# Shaping a nanobody against a sulfur carrier protein

The target was the sulfur carrier subunit of molybdopterin synthase from Synergistota, a small protein that supplies sulfur for building the molybdenum cofactor. The site spanned a patch of strands, the helices beside it and several loops, including one near the C-terminus.

Target sequence: MRVIKVGFFADIRTMVGAKEVMMPCRPTLALLMEDLCAKYGKAFRDFCMDGDKISKRVNILVNGHHMLHLQKDDTPLKDGDDVRIFPLIGGG

Starting nanobody: EVQLQASGGGLVQAGGSLRLSCAASGSIFIILDWAWYRQSPGKERELVAKSALGRTSYADSVKGRFTISNDAAKNTVDLQMNSLKPEDTAVYYCNAVILRLVDEYLVRLNVWGQGTQVTVSS

This is the structural model for those sequences.
């Protein structure tokens, strides 16, 4: 079974009600985020997405690498990848 | 804490070259951006070169002569300075924008290194 481990942190963890979830592996980070929005609903979408794009309010690490240093929303995912979703604190 | 250590400065004759280096060390972090600034006596600190998200930019006064490059594996940034002129004389500072993990949040911080003197004689 091809799966992605997704970890949730801080206010996002509270919002989704879990520290982590195993999700079906999708070709890109954007498609994984669509699946998460479908699973966790409007609150998750409103916080983590800006339209169809991943919001600047969140930081996403794929196997320890920040999405901005990868292909952003188009970052490819593989079986067993570790995706961690953090909110930004401190304004910027 | 995250610390930046700059090195490679010195005295060089006009037309010469120097390579500055800056290394980041300390707590767990992700570096988003690197920059080099310089400050001459009596002047404001100015941006010389920036490397952000794989893109580089330079002050007009150094374009074609200076090159910024970084090594993500080593958490270092370099500034290769060629065709140096007396007006390049300044204290050079490295700067990084980093993300540090604090209580399950990623916090964005600006970190500065100590200055390194570059002196270009005519």
């Amino acid at each position: 079974m091809r799966v992605i481990k997704v970890g949730f942190f801080a206010d996002i963890r509270t919002m989704v009600g879990a520290k982590e979830v195993m999700m079906p592996c999708r070709p890109t980070l954007a498609l994984l985020m669509e699946d998460l929005c479908a699973k966790y609903g409007k609150a998750f979408r409103d916080f983590c997405m800006d339209g169809d794009k991943i919001s600047k309010r969140v930081n996403i690490l794929v196997n320890g690498h920040h999405m901005l240093h990868l292909q952003k929303d188009d970052t490819p995912l593989k079986d067993g990848d570790d995706v961690r979703i953090f909110p930004l604190i401190g304004g910027g | 804490e995250v610390q930046l250590q700059a090195s490679g400065g010195g005295l060089v004759q006009a037309g010469g070259s120097l390579r500055l280096s800056c290394a980041a060390s300390g707590s767990i972090f992700i570096i988003l951006d690197w920059a080099w600034y310089r400050q001459s006596p009596g002047k404001e600190r100015e941006l010389v070169a920036k490397s952000a998200l794989g893109r580089t930019s330079y002050a007009d006064s150094v374009k074609g002569r200076f090159t910024i490059s970084n090594d993500a594996a080593k958490n270092t940034v370099d500034l290769q300075m060629n065709s140096l002129k007396p007006e390049d004389t300044a204290v050079y500072y490295c700067n990084a924008v980093i993300l540090r993990l604090v209580d399950e949040y990623l916090v964005r911080l600006n970190v500065w290194g100590q200055g390194t003197q570059v002196t270009v004689s005519s």

Residues are numbered sequentially along each chain, without an antibody numbering scheme. All structures and binding effects here were predicted by computer, and none was measured. A script chose the replacements, and each variant was built on and compared with the incumbent, the best design up to that point.

## The CDR loops across the site

The first variant had phenylalanine in place of Leu32 and arginine in place of Leu101, and the modelled interface deteriorated. In CDR1, Leu32 had only grazed the target's His66 and His69, while Leu101 in CDR3 had rested on its Phe86. The variant could not be placed reliably, and either the added bulk or the new charge may have been responsible.

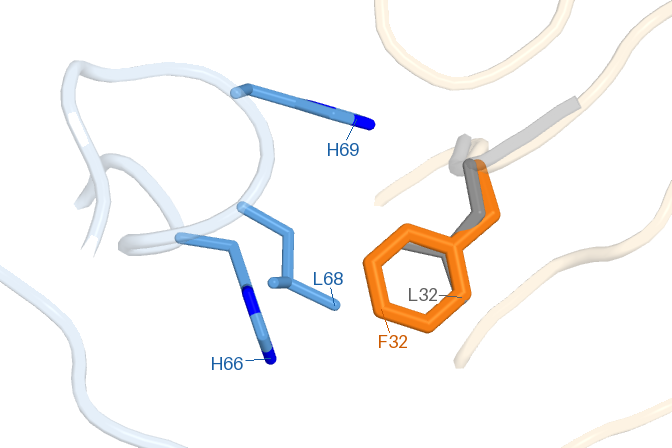
Phenylalanine (new, orange) in place of Leu32 (old, gray), with the target's His66, Leu68 and His69 in blue. The close-ups each come from a single predicted structure, whose polar contacts are dashed; the description keeps to bonds found in a majority of the models.

With asparagine in place of Leu53 and aspartate in place of Glu104, the nanobody was expected to be a weaker binder. Leu53 in CDR2 had touched the target's Leu68. Glu104 in CDR3 had lain against the target's Phe9 and Ala10, hydrogen-bonded to the Ala10 backbone and formed a salt bridge with Arg13. Aspartate keeps the charge with less reach, but no clear binding mode emerged, and the two effects could not be separated.

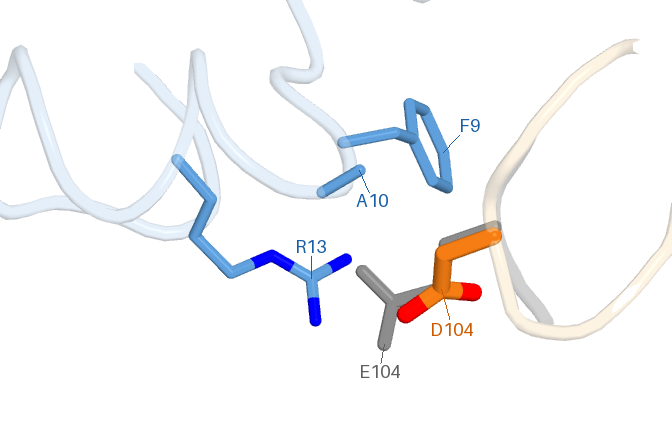
Aspartate in place of Glu104, with the target's Phe9, Ala10 and Arg13.

Aspartate in place of Tyr105 made the modelled interface deteriorate sharply. The tyrosine had covered the target's Ala10, Pro87 and Ile89 and hydrogen-bonded to its Asp11. The variant's position was uncertain, but a carboxylate probably suited neither that nonpolar surface nor the acidic neighbor.

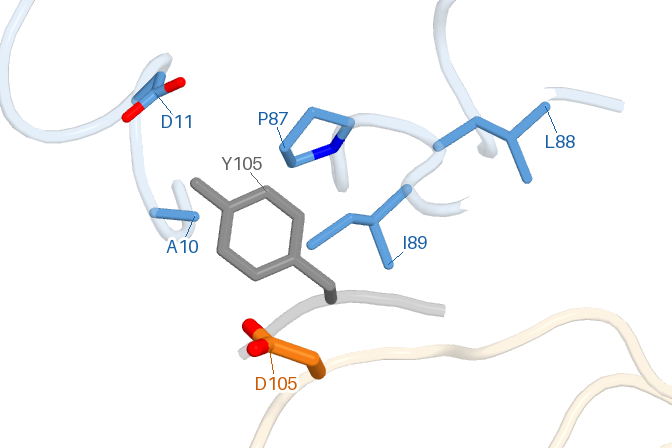
Aspartate in place of Tyr105, overlaid on the earlier pose, with the target's Ala10, Asp11 and Pro87 to Ile89.

## CDR1 and the histidines

Next came aspartate in place of Ile31, expected to give a weaker binder. Ile31 had hydrogen-bonded to the target's His69 through its backbone, which aspartate could also do. That contact therefore did not explain why the model found no convincing arrangement.

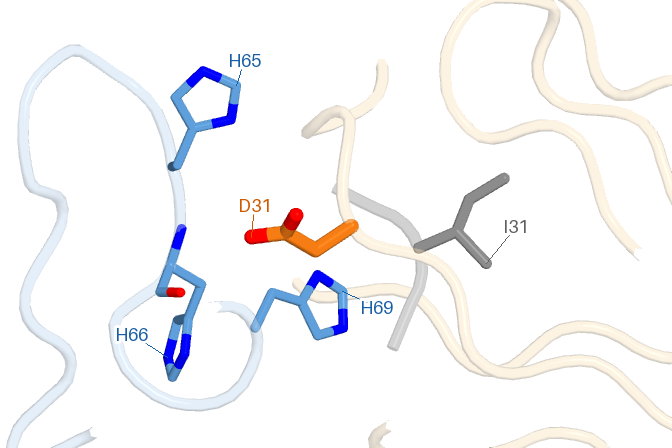
Aspartate in place of Ile31, overlaid on the earlier pose, with the target's His65, His66 and His69.

With phenylalanine in place of Ile30, the modelled interface deteriorated. The isoleucine had sat against the target's Leu61, and the variant had no dependable pose. Both side chains are hydrophobic, so size or shape may have been the difficulty.

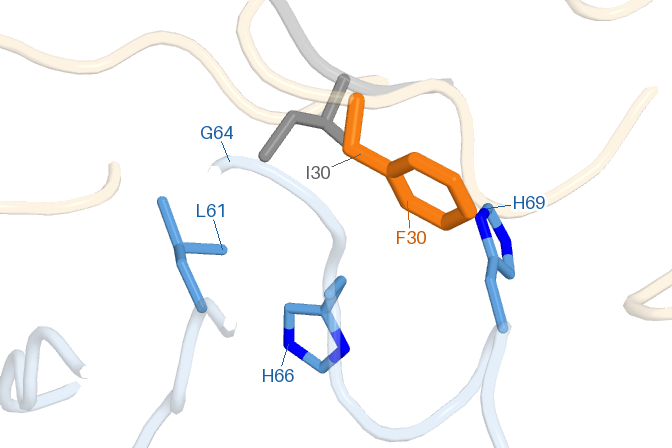
Phenylalanine in place of Ile30, overlaid on the earlier pose, with the target's Leu61, Gly64, His66 and His69.

## CDR3 around the target's Phe86

Tyrosine in place of Leu106 improved the modelled interface, and this variant became the incumbent. The leucine had contacted the target's Asn59, Leu61 and Phe86. Tyrosine kept Asn59 and Phe86, exchanged Leu61 for His66 and Leu88, and formed backbone-to-backbone hydrogen bonds with Pro87 and Ile89. Its ring may have seated the loop so that the two main chains could pair.

Other contacts shifted too. The binder's Ile30 moved from Leu61 to His69, Tyr105 settled against Asp11, and Arg108 reached Leu88. The Ile31 hydrogen bond and the Leu53 contact disappeared.

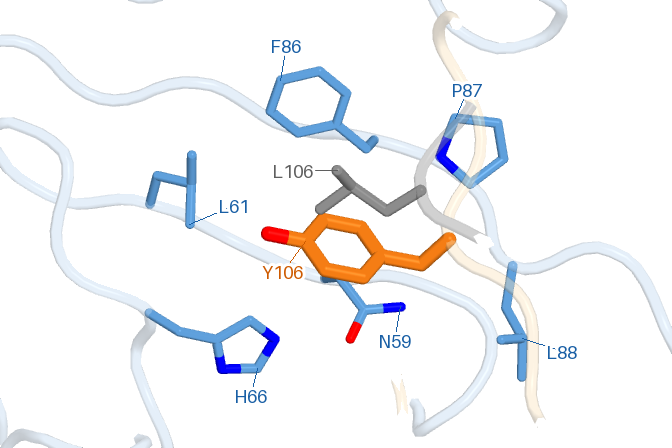
Tyrosine in place of Leu106, with the target's Asn59, Leu61, His66 and Phe86 to Leu88.

A variant with isoleucine in place of Leu101 was expected to be a much weaker binder. Leucine had leaned on the target's Phe86, whereas its isomer left the complex unresolved. Branching closer to the backbone perhaps disturbed that fit or the loop's shape.

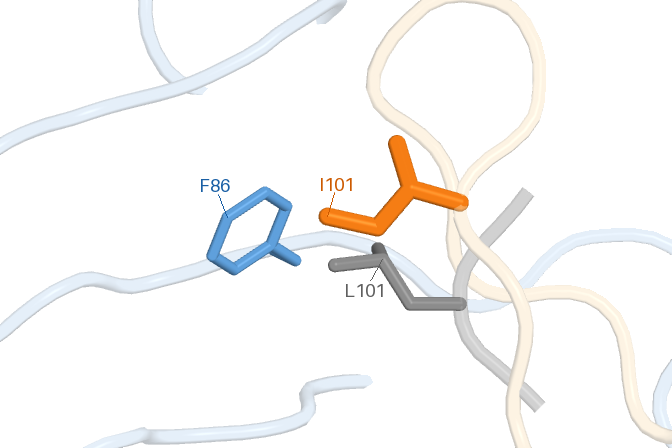
Isoleucine in place of Leu101, with the target's Phe86.

With asparagine in place of Leu99, the modelled interface improved, and the replacement was kept. Leu99, in CDR3, had by then only brushed the target's Asn59, His66, Leu68 and Leu88. Asparagine lay against Asn59 and hydrogen-bonded to it, although the binder's Tyr105 stopped packing against Asp11. Pairing two amides was plausibly worth more than a loose hydrophobic contact.

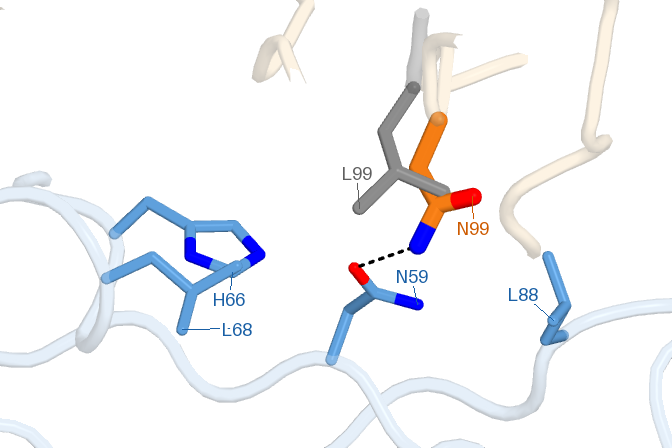
Asparagine in place of Leu99, with the target's Asn59, His66, Leu68 and Leu88.

## The CDR3 tip and its CDR1 flank

Lysine in place of Glu104, together with proline in place of Tyr106, was expected to make a far weaker binder. No credible pose remained, and either replacement could explain that. Lysine brought a positive charge to the position facing the target's Arg13, while proline removed both the ring and the backbone NH available for pairing with the target's main chain.

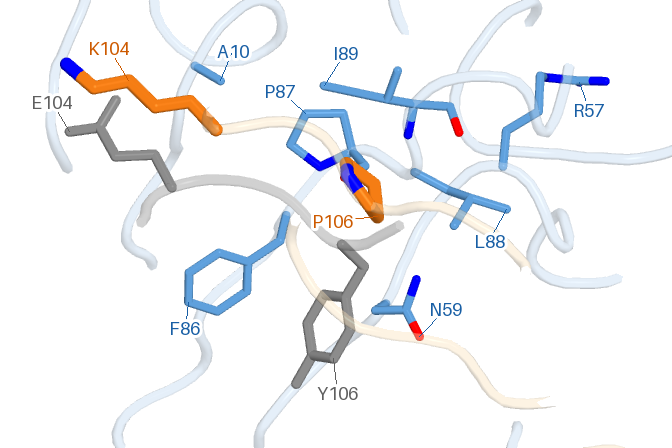
Proline in place of Tyr106 and lysine in place of Glu104, overlaid on the earlier pose, with target residues including Ala10, Asn59 and Phe86 to Ile89.

When alanine in place of Ile30 was combined with leucine in place of Asn99, the modelled interface deteriorated greatly. Ile30 had been touching the target's His66, Leu68 and His69, a span alanine could hardly cover, and leucine could not supply the hydrogen bond to Asn59. The variant's placement was unclear, as was each replacement's share of the loss.

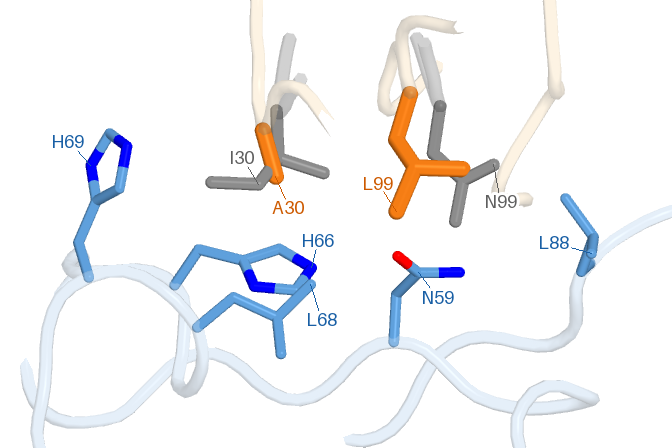
Alanine in place of Ile30 and leucine in place of Asn99, overlaid on the earlier pose, with the target's Asn59, His66, Leu68, His69 and Leu88.

Histidine in place of Ile30 plus leucine in place of Tyr106 gave what was expected to be a much weaker binder. The model could not settle on a complex. This variant set a polar ring where isoleucine had met the target's histidines and Leu68, and removed the aromatic group beside its Phe86, so either change could have mattered.

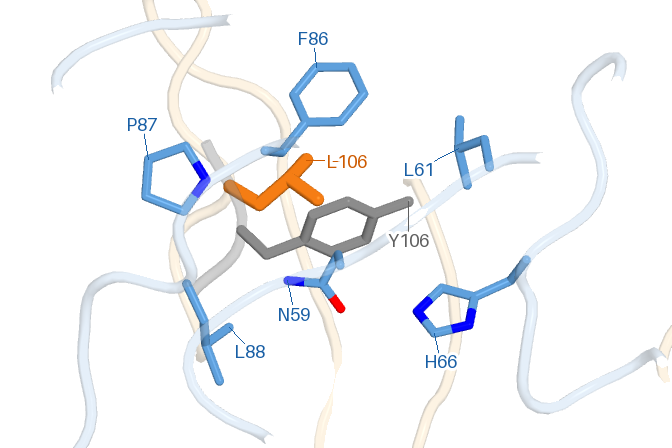
Leucine in place of Tyr106, with the target's Asn59, Leu61, His66 and Phe86 to Leu88.

The variant with methionine in place of Tyr105 saw its modelled interface deteriorate steeply. Tyrosine had been resting on the target's Pro87 and Ile89, and methionine yielded no trustworthy pose. Hydrophobicity alone was apparently insufficient, perhaps because a flexible chain supported the loop poorly.

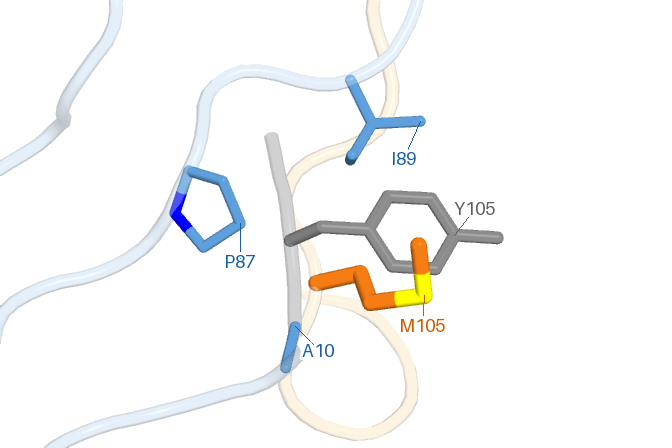
Methionine in place of Tyr105, with the target's Ala10, Pro87 and Ile89.

With serine in place of Glu104, a far weaker binder was expected. Serine is too short and lacks the charge to reproduce glutamate's links to the target's Ala10 backbone and Arg13. Although the variant's geometry was uncertain, this lone replacement suggested that those links anchored the loop.

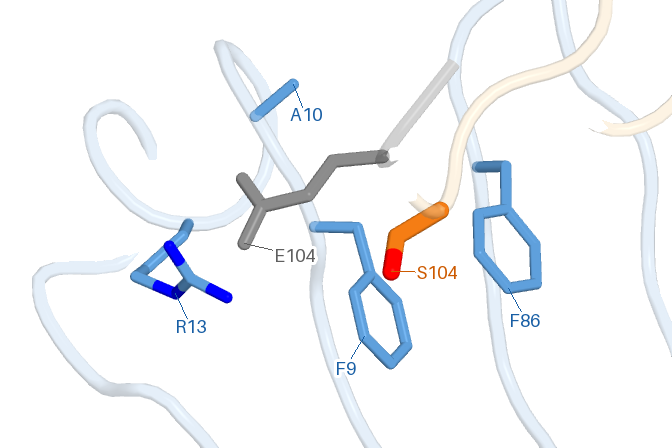
Serine in place of Glu104, overlaid on the earlier pose, with the target's Phe9, Ala10, Arg13 and Phe86.

## Along the target's C-terminal stretch

Phenylalanine in place of Tyr106 and isoleucine in place of Val107 improved the modelled interface, and both were carried forward. Phenylalanine kept all of tyrosine's contacts, including the backbone bonds, so the hydroxyl seemed dispensable. Isoleucine, like valine, only skimmed the target's Leu88 and Ile89. The unchanged contacts did not explain the gain or show which replacement produced it.

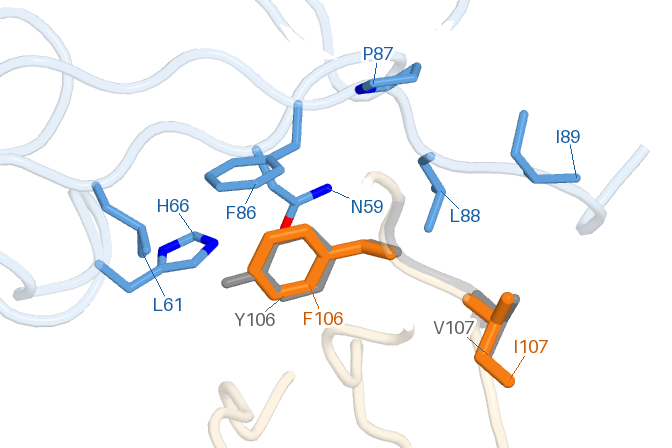
Phenylalanine in place of Tyr106 and isoleucine in place of Val107, with the target's Asn59, Leu61, His66 and Phe86 to Ile89.

Threonine in place of Tyr105 was expected to yield a weaker binder. It still touched the target's Pro87 and Ile89, so no partner was lost. A small side chain may simply have covered them less fully than a broad ring.

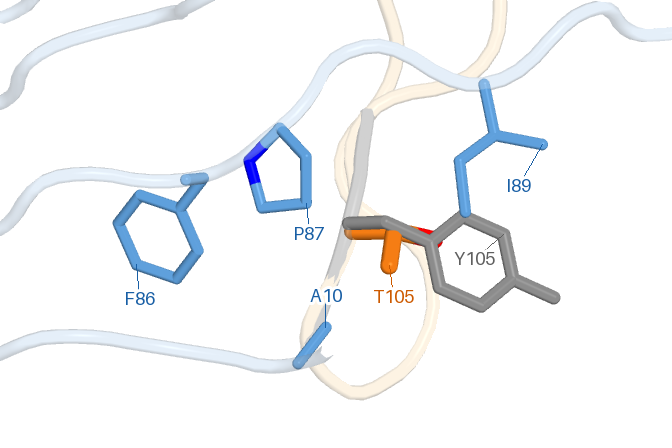
Threonine in place of Tyr105, with the target's Ala10, Phe86, Pro87 and Ile89.

With leucine in place of Phe106, the modelled interface deteriorated severely. The ring had sat among the target's Asn59, His66, Phe86 and Leu88, and without it no reliable pose was found. Leucine had been accommodated in the starting design, but this arrangement appeared to depend on an aromatic side chain.

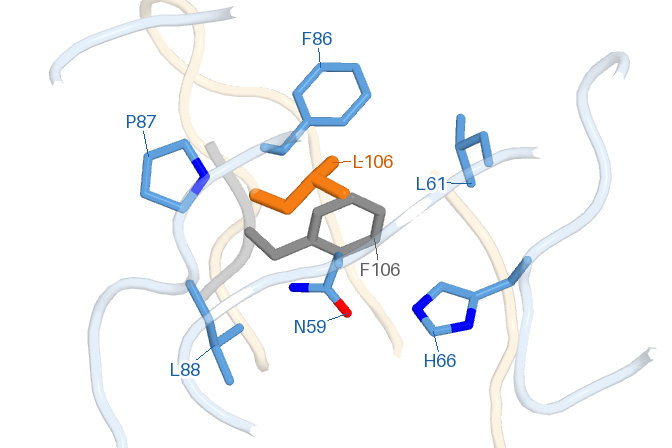
Leucine in place of Phe106, with the target's Asn59, Leu61, His66 and Phe86 to Leu88.

## What this target wants

The best design carried asparagine in place of Leu99, phenylalanine in place of Leu106 and isoleucine in place of Val107. It was expected to be a much stronger binder than the starting nanobody, though its interface was predicted with only moderate confidence.

Final nanobody: EVQLQASGGGLVQAGGSLRLSCAASGSIFIILDWAWYRQSPGKERELVAKSALGRTSYADSVKGRFTISNDAAKNTVDLQMNSLKPEDTAVYYCNAVINRLVDEYFIRLNVWGQGTQVTVSS

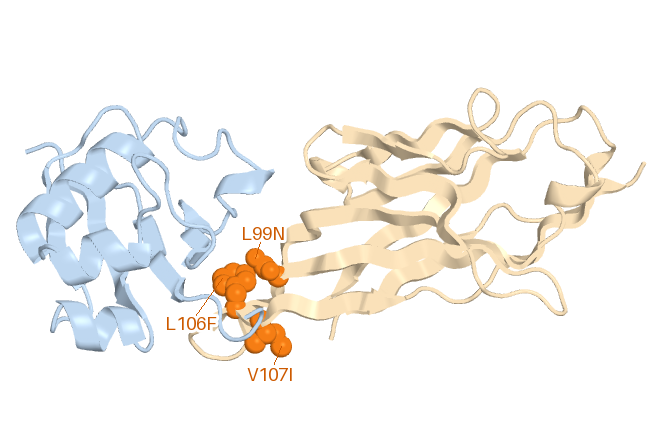
The final complex, with the target in pale blue, the binder in pale orange and side chains that differ from the start as orange spheres.

The predictions favored an interface carried mainly by CDR3. They preferred an aromatic ring at binder position 106 beside the target's Phe86, with a backbone free to bond to Pro87 and Ile89. Around it, they favored asparagine at 99 to pair with Asn59, leucine at 101 against Phe86, glutamate at 104 to reach Ala10 and Arg13, and tyrosine at 105 over Pro87 and Ile89. At the edges, the binder's Ile30 covered His66, Leu68 and His69, and its Arg108 touched Leu88.

The clearest things to avoid, according to the models, were losing the ring at 106, trading Glu104 for a short neutral residue, and putting aspartate, methionine or threonine at 105. Phenylalanine at 30 and isoleucine at 101 were also disfavored, suggesting that hydrophobic side chains here needed the right shape as well.